Designing a minibinder against opioid-binding protein/cell adhesion molecule

An exposed isoleucine, with a lysine just beyond it, marks a site made of strands and loops on opioid-binding protein/cell adhesion molecule from Pocilloporidae. All structures and binding outcomes described here come from computation, not measurement.

The target sequence, which may be a single domain of the protein: MSVVIRDASVTDPPEFSGVSSDEVVAEGGPSVTLECTAVGEPMPNVTWTRVYDNESDSGVLATGNQFVLESYRNNSGTYRCTAYNGIGTAPNRTFKVDVNFKPENVKLLVNDSIICEGEVIGITCSADGKPAVHTYQLYENGKPIVDGNSSAGVWIRKDLKGGDLSYSCVANNTVGTTEKTVNVTVKGRVYE

The starting design, a helical minibinder of 63 residues: MEIVEALIKMFKYMNIDSQIEAVKQQIKQMEESGDEDSEDLKELKILLKVLEFKQKEQEEQQQ

The two are predicted to dock like this:
């Protein structure tokens, strides 16, 4: 009885058997781990790149089934794993990583540098944040003002008494809060 | 102040350009109706000034 010996090499193009999800994390929090597990014959090599806004890829950032990113804001972006074994095409997956941060660059402004009793003043508060600031809270001399919670960060104040005032704005997003304080003086006399 | 407070409450649904336009239209309406010296008009003009300042600030951050 004769046996025909054939080439017993088995090849399979790469397929992903497990992938992680998009990630939303806070700056300074735990590291983000992205995962692409691929199978195939020969066993695929997995590489990781960053995808830029023009859809071009970086050079290879890492190899293997896992890619670990520190939760730094400059790591926000889109990442791609690509699985390759020389057989067929090289499939890929993309992942969006959002690194969010609490409000910063808080600007609390009063529309006049010199204020007299009986004058009406406008106050604005703004800040950078990711996600965008959803509320601002205004404090006057350490106390929250009535209707002091504002998504727009704008207030009109009147009936101020003479003396020194301290205004504080707390900017608030889902990551956290940041406060800015300014001092103003309300003059109690008519100036000639 | 009720007009100013009502406008400010609407701002959460509006971008800065829309906020400014809404305040400008309210000012225009009050001036055309002869309410030029009202306390509400004074408050609206201050509100407009603050919003325009905020708009300029956002533009500078984008540069």
């Amino acid at each position: 009885m004769s046996v025909v010996i054939r080439d017993a090499s088995v090849t399979d193009p790469p397929e992903f058997s497990g992938v992680s999800s998009d990630e939303v994390v806070a700056e300074g929090g735990p590291s983000v781990t992205l995962e692409c597990t691929a199978v195939g014959e020969p066993m695929p090599n997995v590489t990781w790149t960053r995808v830029y806004d023009n859809e071009s890829d970086s050079g290879v950032l890492a190899t293997g089934n896992q890619f670990v990113l520190e939760s730094y804001r400059n790591n926000s972006g889109t990442y791609r794993c690509t699985a390759y074994n020389g057989i067929g095409t090289a499939p890929n997956r993309t992942f969006k990583v959002d690194v969010n941060f609490k409000p910063e660059n808080v600007k609390l402004l009063v529309n006049d540098s010199i204020i007299c009793e009986g004058e009406v003043i406008g106050i604005t508060c703004s800040a950078d944040g990711k996600p965008a600031v959803h509320t601002y809270q205004l404090y006057e001399n350490g106390k929250p003002i009535v209707d002091g919670n504002s998504s727009a960060g704008v207030w009109i104040r009147k009936d101020l008494k003479g003396g020194d005032l301290s205004y504080s704005c707390v900017a608030n997003n889902t990551v956290g809060t940041t406060e800015k304080t300014v001092n103003v003086t309300v003059k109690g006399r008519v100036y000639e | 102040m009720e007009i100013v407070e009502a406008l400010i409450k609407m701002f959460k649904y509006m971008n800065i350009d829309s906020q400014i336009e809404a305040v400008k239209q309210q000012i225009k309406q009050m001036e055309e109706s002869g309410d030029e010296d009202s306390e509400d008009l004074k408050e609206l003009k201050i509100l407009l000034k603050v919003l325009e300042f905020k708009q300029k600030e956002q533009e500078e951050q984008q540069q």

The isoleucine is the target's Ile156 and the lysine is Lys158. At the start, the binder's Met1, Val4, Glu43, Ile46 and Leu47 gather around Ile156, and its third helix runs across the neighboring strands. Throughout, residues numbered above 100 belong to the target and the rest to the binder. Each variant is made from, and compared with, the best design so far, called the working design.

1. What does K49H, in the binder's third helix, do? It leaves predicted binding about the same, so the working design stays. Lys49 has no steady contact with the target, and histidine only grazes Asn111. Neither side chain appears to contribute much to the interface.

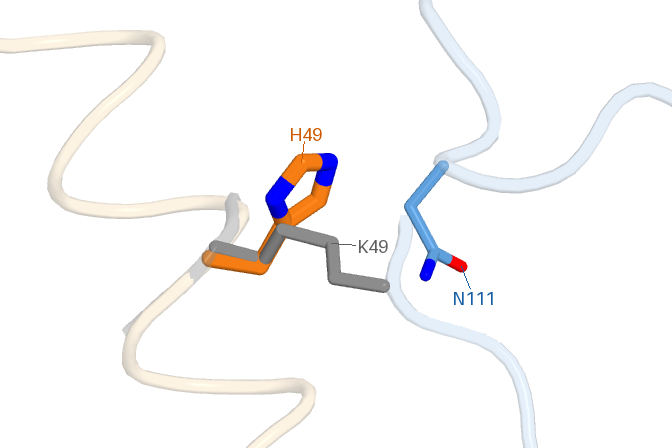
K49H beside target Asn111, with the old side chain in gray, the new one in orange and the target in blue. Here and below, any dashes link polar atoms that lie close in one sampled model; the description keeps to bonds found in a majority of the models.

2. How does L47Q, in the same helix, fare? It is predicted to diminish binding greatly and is dropped. Leu47 rests against the target's Ile156, whereas the glutamine variant cannot be placed on the target with confidence. A polar amide is probably a poor substitute for leucine against this hydrocarbon surface.

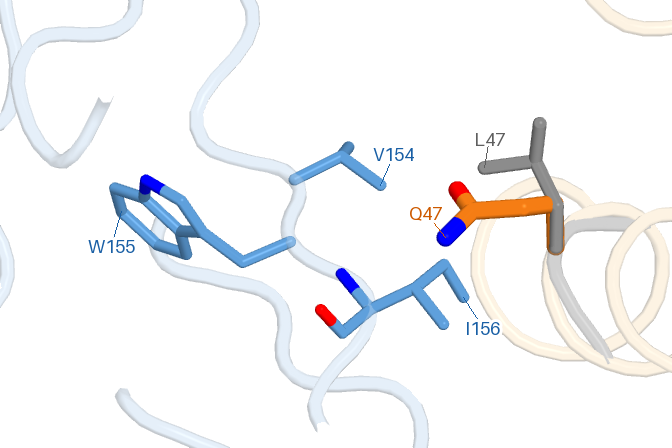
L47Q laid onto the earlier design's pose, with target Val154, Trp155 and Ile156.

3. What follows from F53K, farther along the third helix? A large boost in binding is predicted, and this variant becomes the working design. Phe53 lies against the target's Leu109, while lysine instead forms a hydrogen bond to the backbone of Val110. Its long, flexible chain plausibly brings a donor to a strand backbone that a phenyl ring cannot satisfy. Other shifts may contribute: Ile8 and Phe11 settle on Val154 and Ile46 meets Asn111, while Val4 leaves Ile156 and Phe11 leaves Ala152. The binder's Glu5 also escapes the like charge of Asp147.

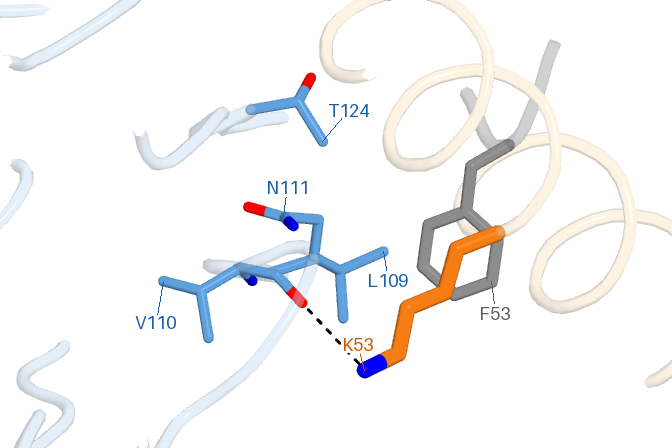
F53K with target Leu109, Val110, Asn111 and Thr124.

4. What is the effect of E43W, also in the third helix? The mutation is predicted to diminish binding sharply and is not kept. Glu43 lies against the target's Val120 and Ile156 and forms a salt bridge with Lys158. With tryptophan, no reliable bound arrangement emerges. The lost charge pairing, the bulk of the ring or both could be responsible.

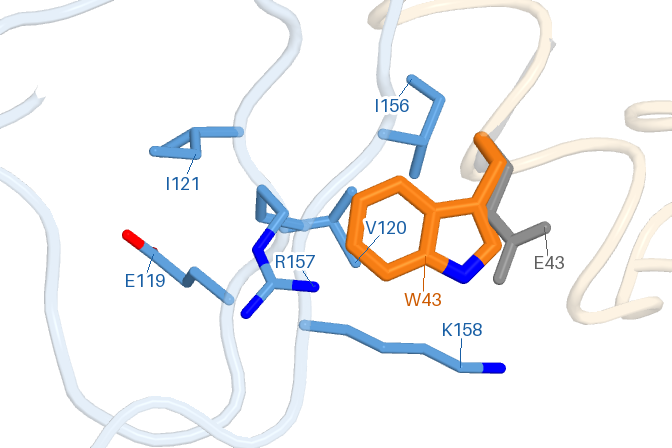
E43W laid onto the earlier design's pose, with target residues including Val120, Ile156 and Lys158.

5. How does the design respond to F11A, in the first helix? Binding is predicted to diminish, so Phe11 stays. Its ring reaches the target's Val154, but alanine only brushes Ala152. Glu43 also loses its contact with Ile156, and Val50 its contact with Leu109, suggesting that the large side chain helps seat the third helix too.

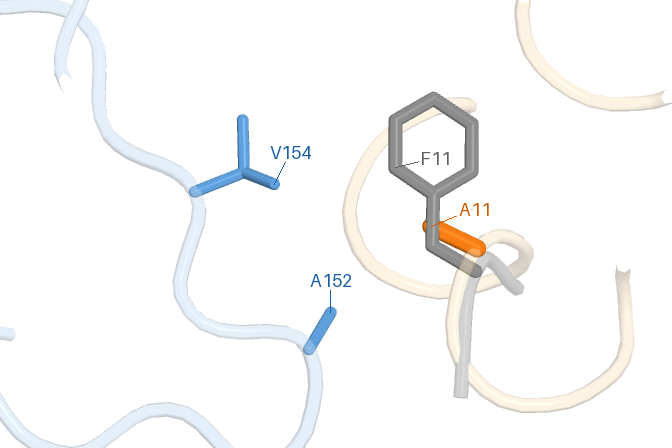
F11A with target Ala152 and Val154.

6. What about Y13A, two residues along? This mutation is predicted to boost binding and joins F53K in the working design. Neither tyrosine nor alanine touches the target steadily, so contacts do not explain the gain. One possibility is that alanine, which favors helices, steadies the binder's own fold.

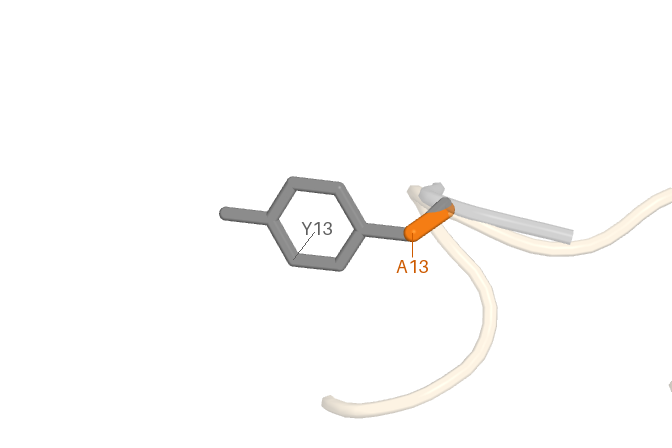
Y13A, with no target residue close enough to be drawn.

7. What happens with L47F, in the third helix? It is predicted to diminish binding greatly, and leucine is retained. Leu47 contacts the target's Ile156, while the phenylalanine variant has no dependable placement. Since both glutamine and phenylalanine fare badly, this position seems to need leucine's size and shape as well as its hydrophobicity.

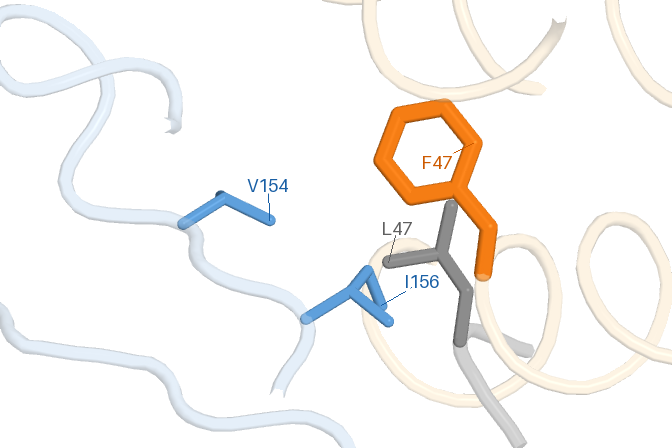
L47F with target Val154 and Ile156.

8. Does E57Y, late in the third helix, alter the prediction? Computed binding is essentially unchanged, and the mutation is left behind. Glu57 skims the target's Lys107 and Leu109. Tyrosine lies more fully against Lys107, and Ile8 gains contact with Ile156. Added contact evidently need not make a better design.

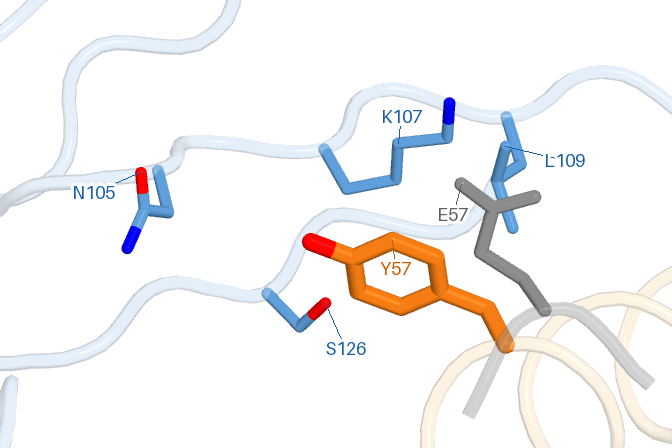
E57Y with target Asn105, Lys107, Leu109 and Ser126.

9. What does I8T bring to the first helix? It is predicted to diminish binding steeply and is discarded. Ile8 sits against the target's Val154. Threonine keeps that contact and adds packing and a backbone hydrogen bond with Asn149, while Phe11 leaves Val154 and Glu43 leaves Val120. The smaller, more polar side chain probably covers the hydrophobic strand less well, at a cost the hydrogen bond does not repay.

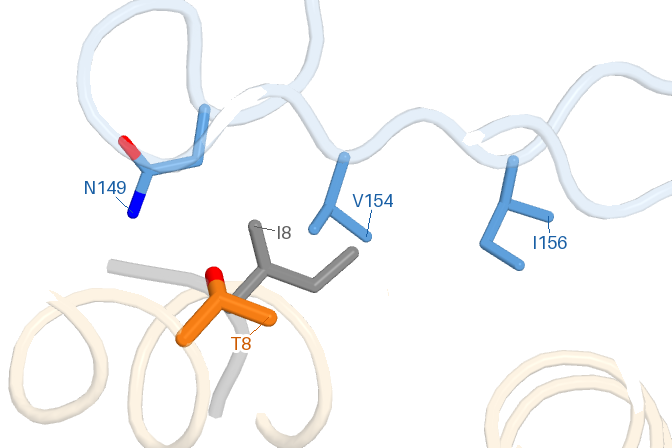
I8T with target Asn149, Val154 and Ile156.

10. How does V50I, midway along the third helix, compare? Predicted binding holds about level, so Val50 remains. Both side chains nestle among the target's Leu109, Val110, Asn111, Gly122, Ile123 and Thr124. This patch apparently has room for an extra carbon but offers it no new partner.

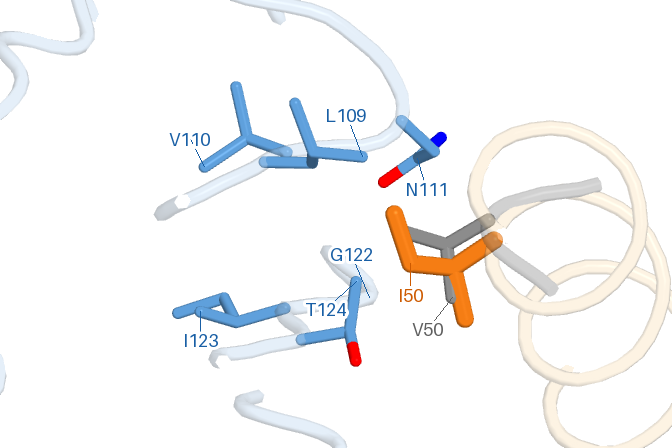
V50I with target Leu109, Val110, Asn111, Gly122, Ile123 and Thr124.

11. What comes of K53L, one turn farther on? Greatly diminished binding is predicted, and lysine stays. Leucine's side chain cannot make the hydrogen bond to the target's Val110 backbone and only grazes Leu109, Val110 and Asn111. Val50 loses Val110, and Phe11 moves from Val154 to Ala152. Ile46 gains Ile156 and Lys54 bonds to the Ala152 backbone, apparently without compensating. As with phenylalanine, a nonpolar residue seems to miss what this spot offers.

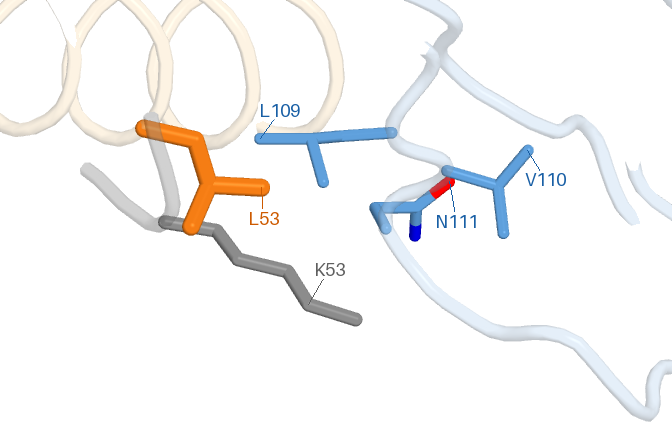
K53L with target Leu109, Val110 and Asn111.

12. Where does M10N, in the first helix, lead? It is predicted to boost binding and is carried forward with F53K/Y13A. Neither methionine nor asparagine holds a steady contact with the target, while Phe11 loosens from Val154 and Glu43 from Val120. The contacts therefore leave the gain unexplained. The same losses accompany I8T, so they are unlikely to account for that variant's decline by themselves.

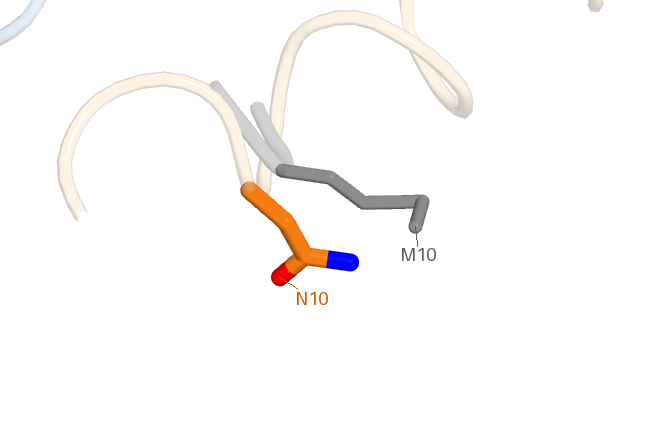
M10N, with no target residue near enough to be drawn.

13. What is the result of K12H, in the same helix? Little changes in predicted binding, and Lys12 is kept. Lysine lies against the target's Ser151 and forms hydrogen bonds to the backbones of Val133 and Ser151. Histidine gives up those bonds but rests on Ser151 and Ala152, while Lys9 gains a backbone hydrogen bond to Asn149. These ways of engaging the target's loops seem roughly equivalent.

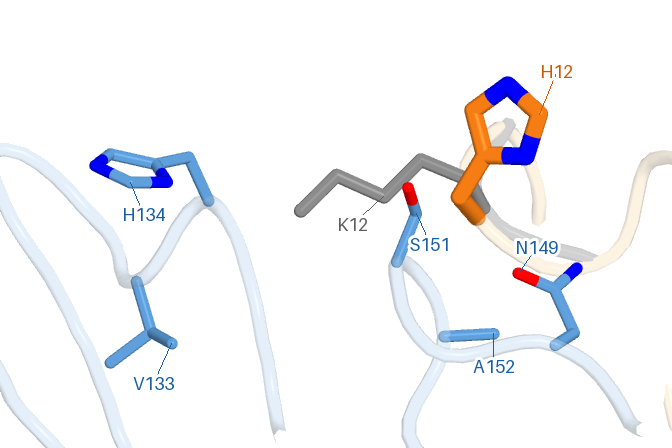
K12H with target Val133, His134, Asn149, Ser151 and Ala152.

14. What does F11A do now that the first helix carries M10N/Y13A? Here it is predicted to diminish binding greatly, and it is again set aside. Phe11 makes only glancing contact with the target's Asn149, Ala152 and Val154, and alanine no longer reaches Val154. Glu43 trades Ile156 for Val120, Ile8 gains Ile156, and Lys49 gains Asn111. The ring's light contacts hardly explain so large a penalty, but Glu43 leaves Ile156 in both F11A variants, which hints at a role in positioning the helices.

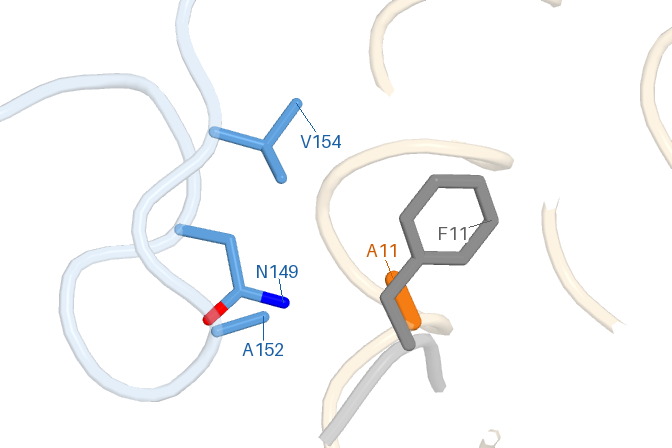
F11A with target Asn149, Ala152 and Val154.

15. How does I20V, in the second helix, turn out? It makes no appreciable difference to predicted binding and is not adopted. Neither residue has a lasting contact with the target, and the binder seems to tolerate one less carbon here.

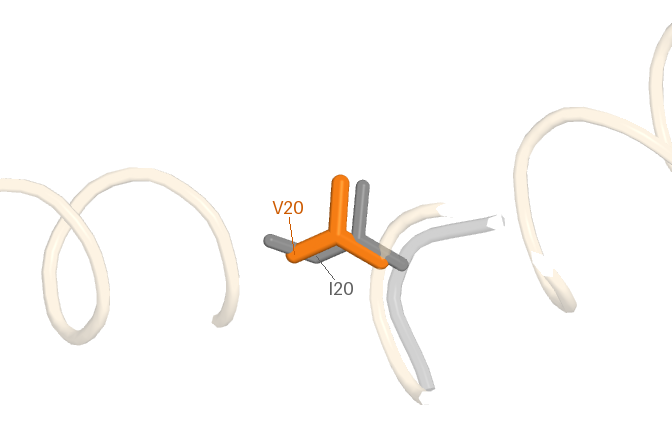
I20V, with no target residue close enough to be shown.

16. What does K53L do in the third helix with M10N present? It is predicted to diminish binding, though less severely than before, and the working design stands. The hydrogen bond to the target's Val110 backbone again gives way to faint contact with Leu109, Val110 and Asn111. Val50 loses Leu109 and Val110, and Ile8 loses Asn149, although Leu47 gains Ile156 and Lys54 bonds to the Ala152 backbone. The repeat supports the idea that lysine holds this part of the helix against the strand.

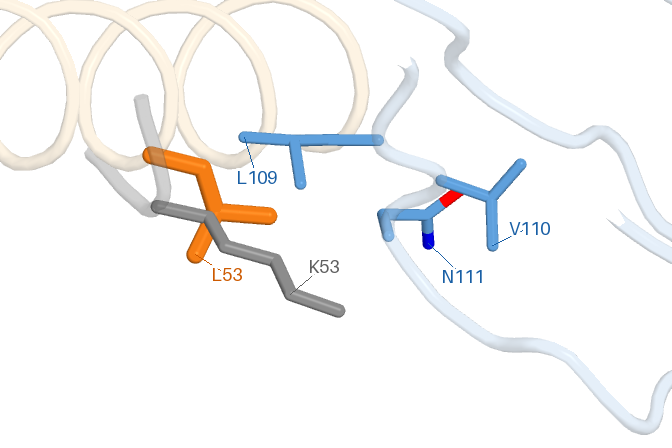
K53L beside target Leu109, Val110 and Asn111.

17. What is the consequence of I8H, in the first helix? Binding is predicted to diminish greatly, so isoleucine stays. Ile8 now fits against the target's Gly148, Asn149 and Val154 and makes a backbone hydrogen bond to Asn149. Histidine keeps no steady contact, and Met1 leaves Lys158, though Lys53 gains contact with Leu109. Together with I8T, this suggests that polar side chains, small or large, suit the position poorly.

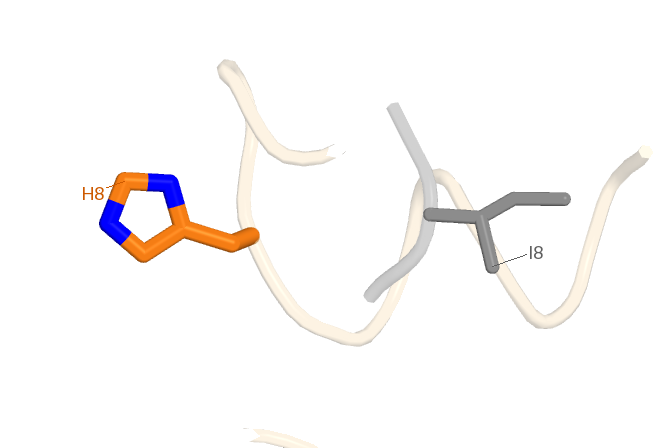
I8H with the old binder laid onto the new pose and no target residue close enough to be drawn.

The best design overall carries M10N/Y13A/F53K and is predicted to bind far better than the starting design, with a confidently modelled interface.

Its sequence: MEIVEALIKNFKAMNIDSQIEAVKQQIKQMEESGDEDSEDLKELKILLKVLEKKQKEQEEQQQ

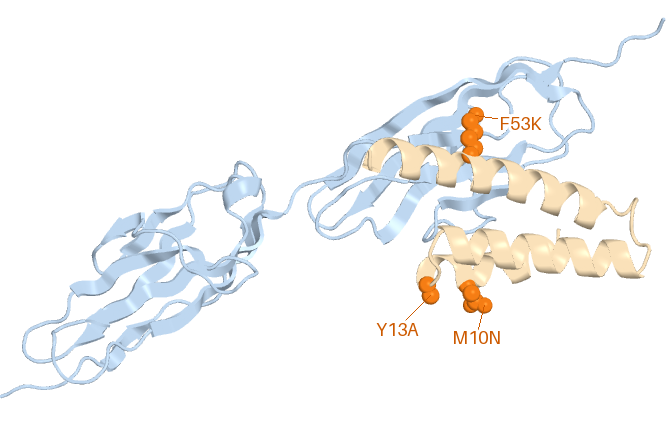
The whole final complex, with the target in pale blue, the binder in pale orange and the side chains of M10N/Y13A/F53K as orange spheres.

The predictions favor a binder that covers the target's hydrophobic strands with well-fitted aliphatic side chains and places polar partners at either end. On the third helix, those partners are Glu43, paired with the target's Lys158, and Lys53, bonded to the Val110 backbone. Between them, leucine is preferred at 47, Ile46 lies against Asn111, Val120 and Ile121, and either valine or isoleucine at 50 fills the patch around Gly122.

On the first helix, the predictions favor isoleucine at 8, against the target's Val154 and Asn149, and phenylalanine at 11 despite its light contacts. Lysine or histidine at 12 serves the nearby loops. Away from the interface, Asn10 and Ala13 are favored for reasons the contacts do not reveal, while positions 20, 49 and 57 tolerate the mutations tried. The changes to avoid are polar replacements at 8, alanine at 11, tryptophan at 43, glutamine or phenylalanine at 47, and nonpolar side chains at 53.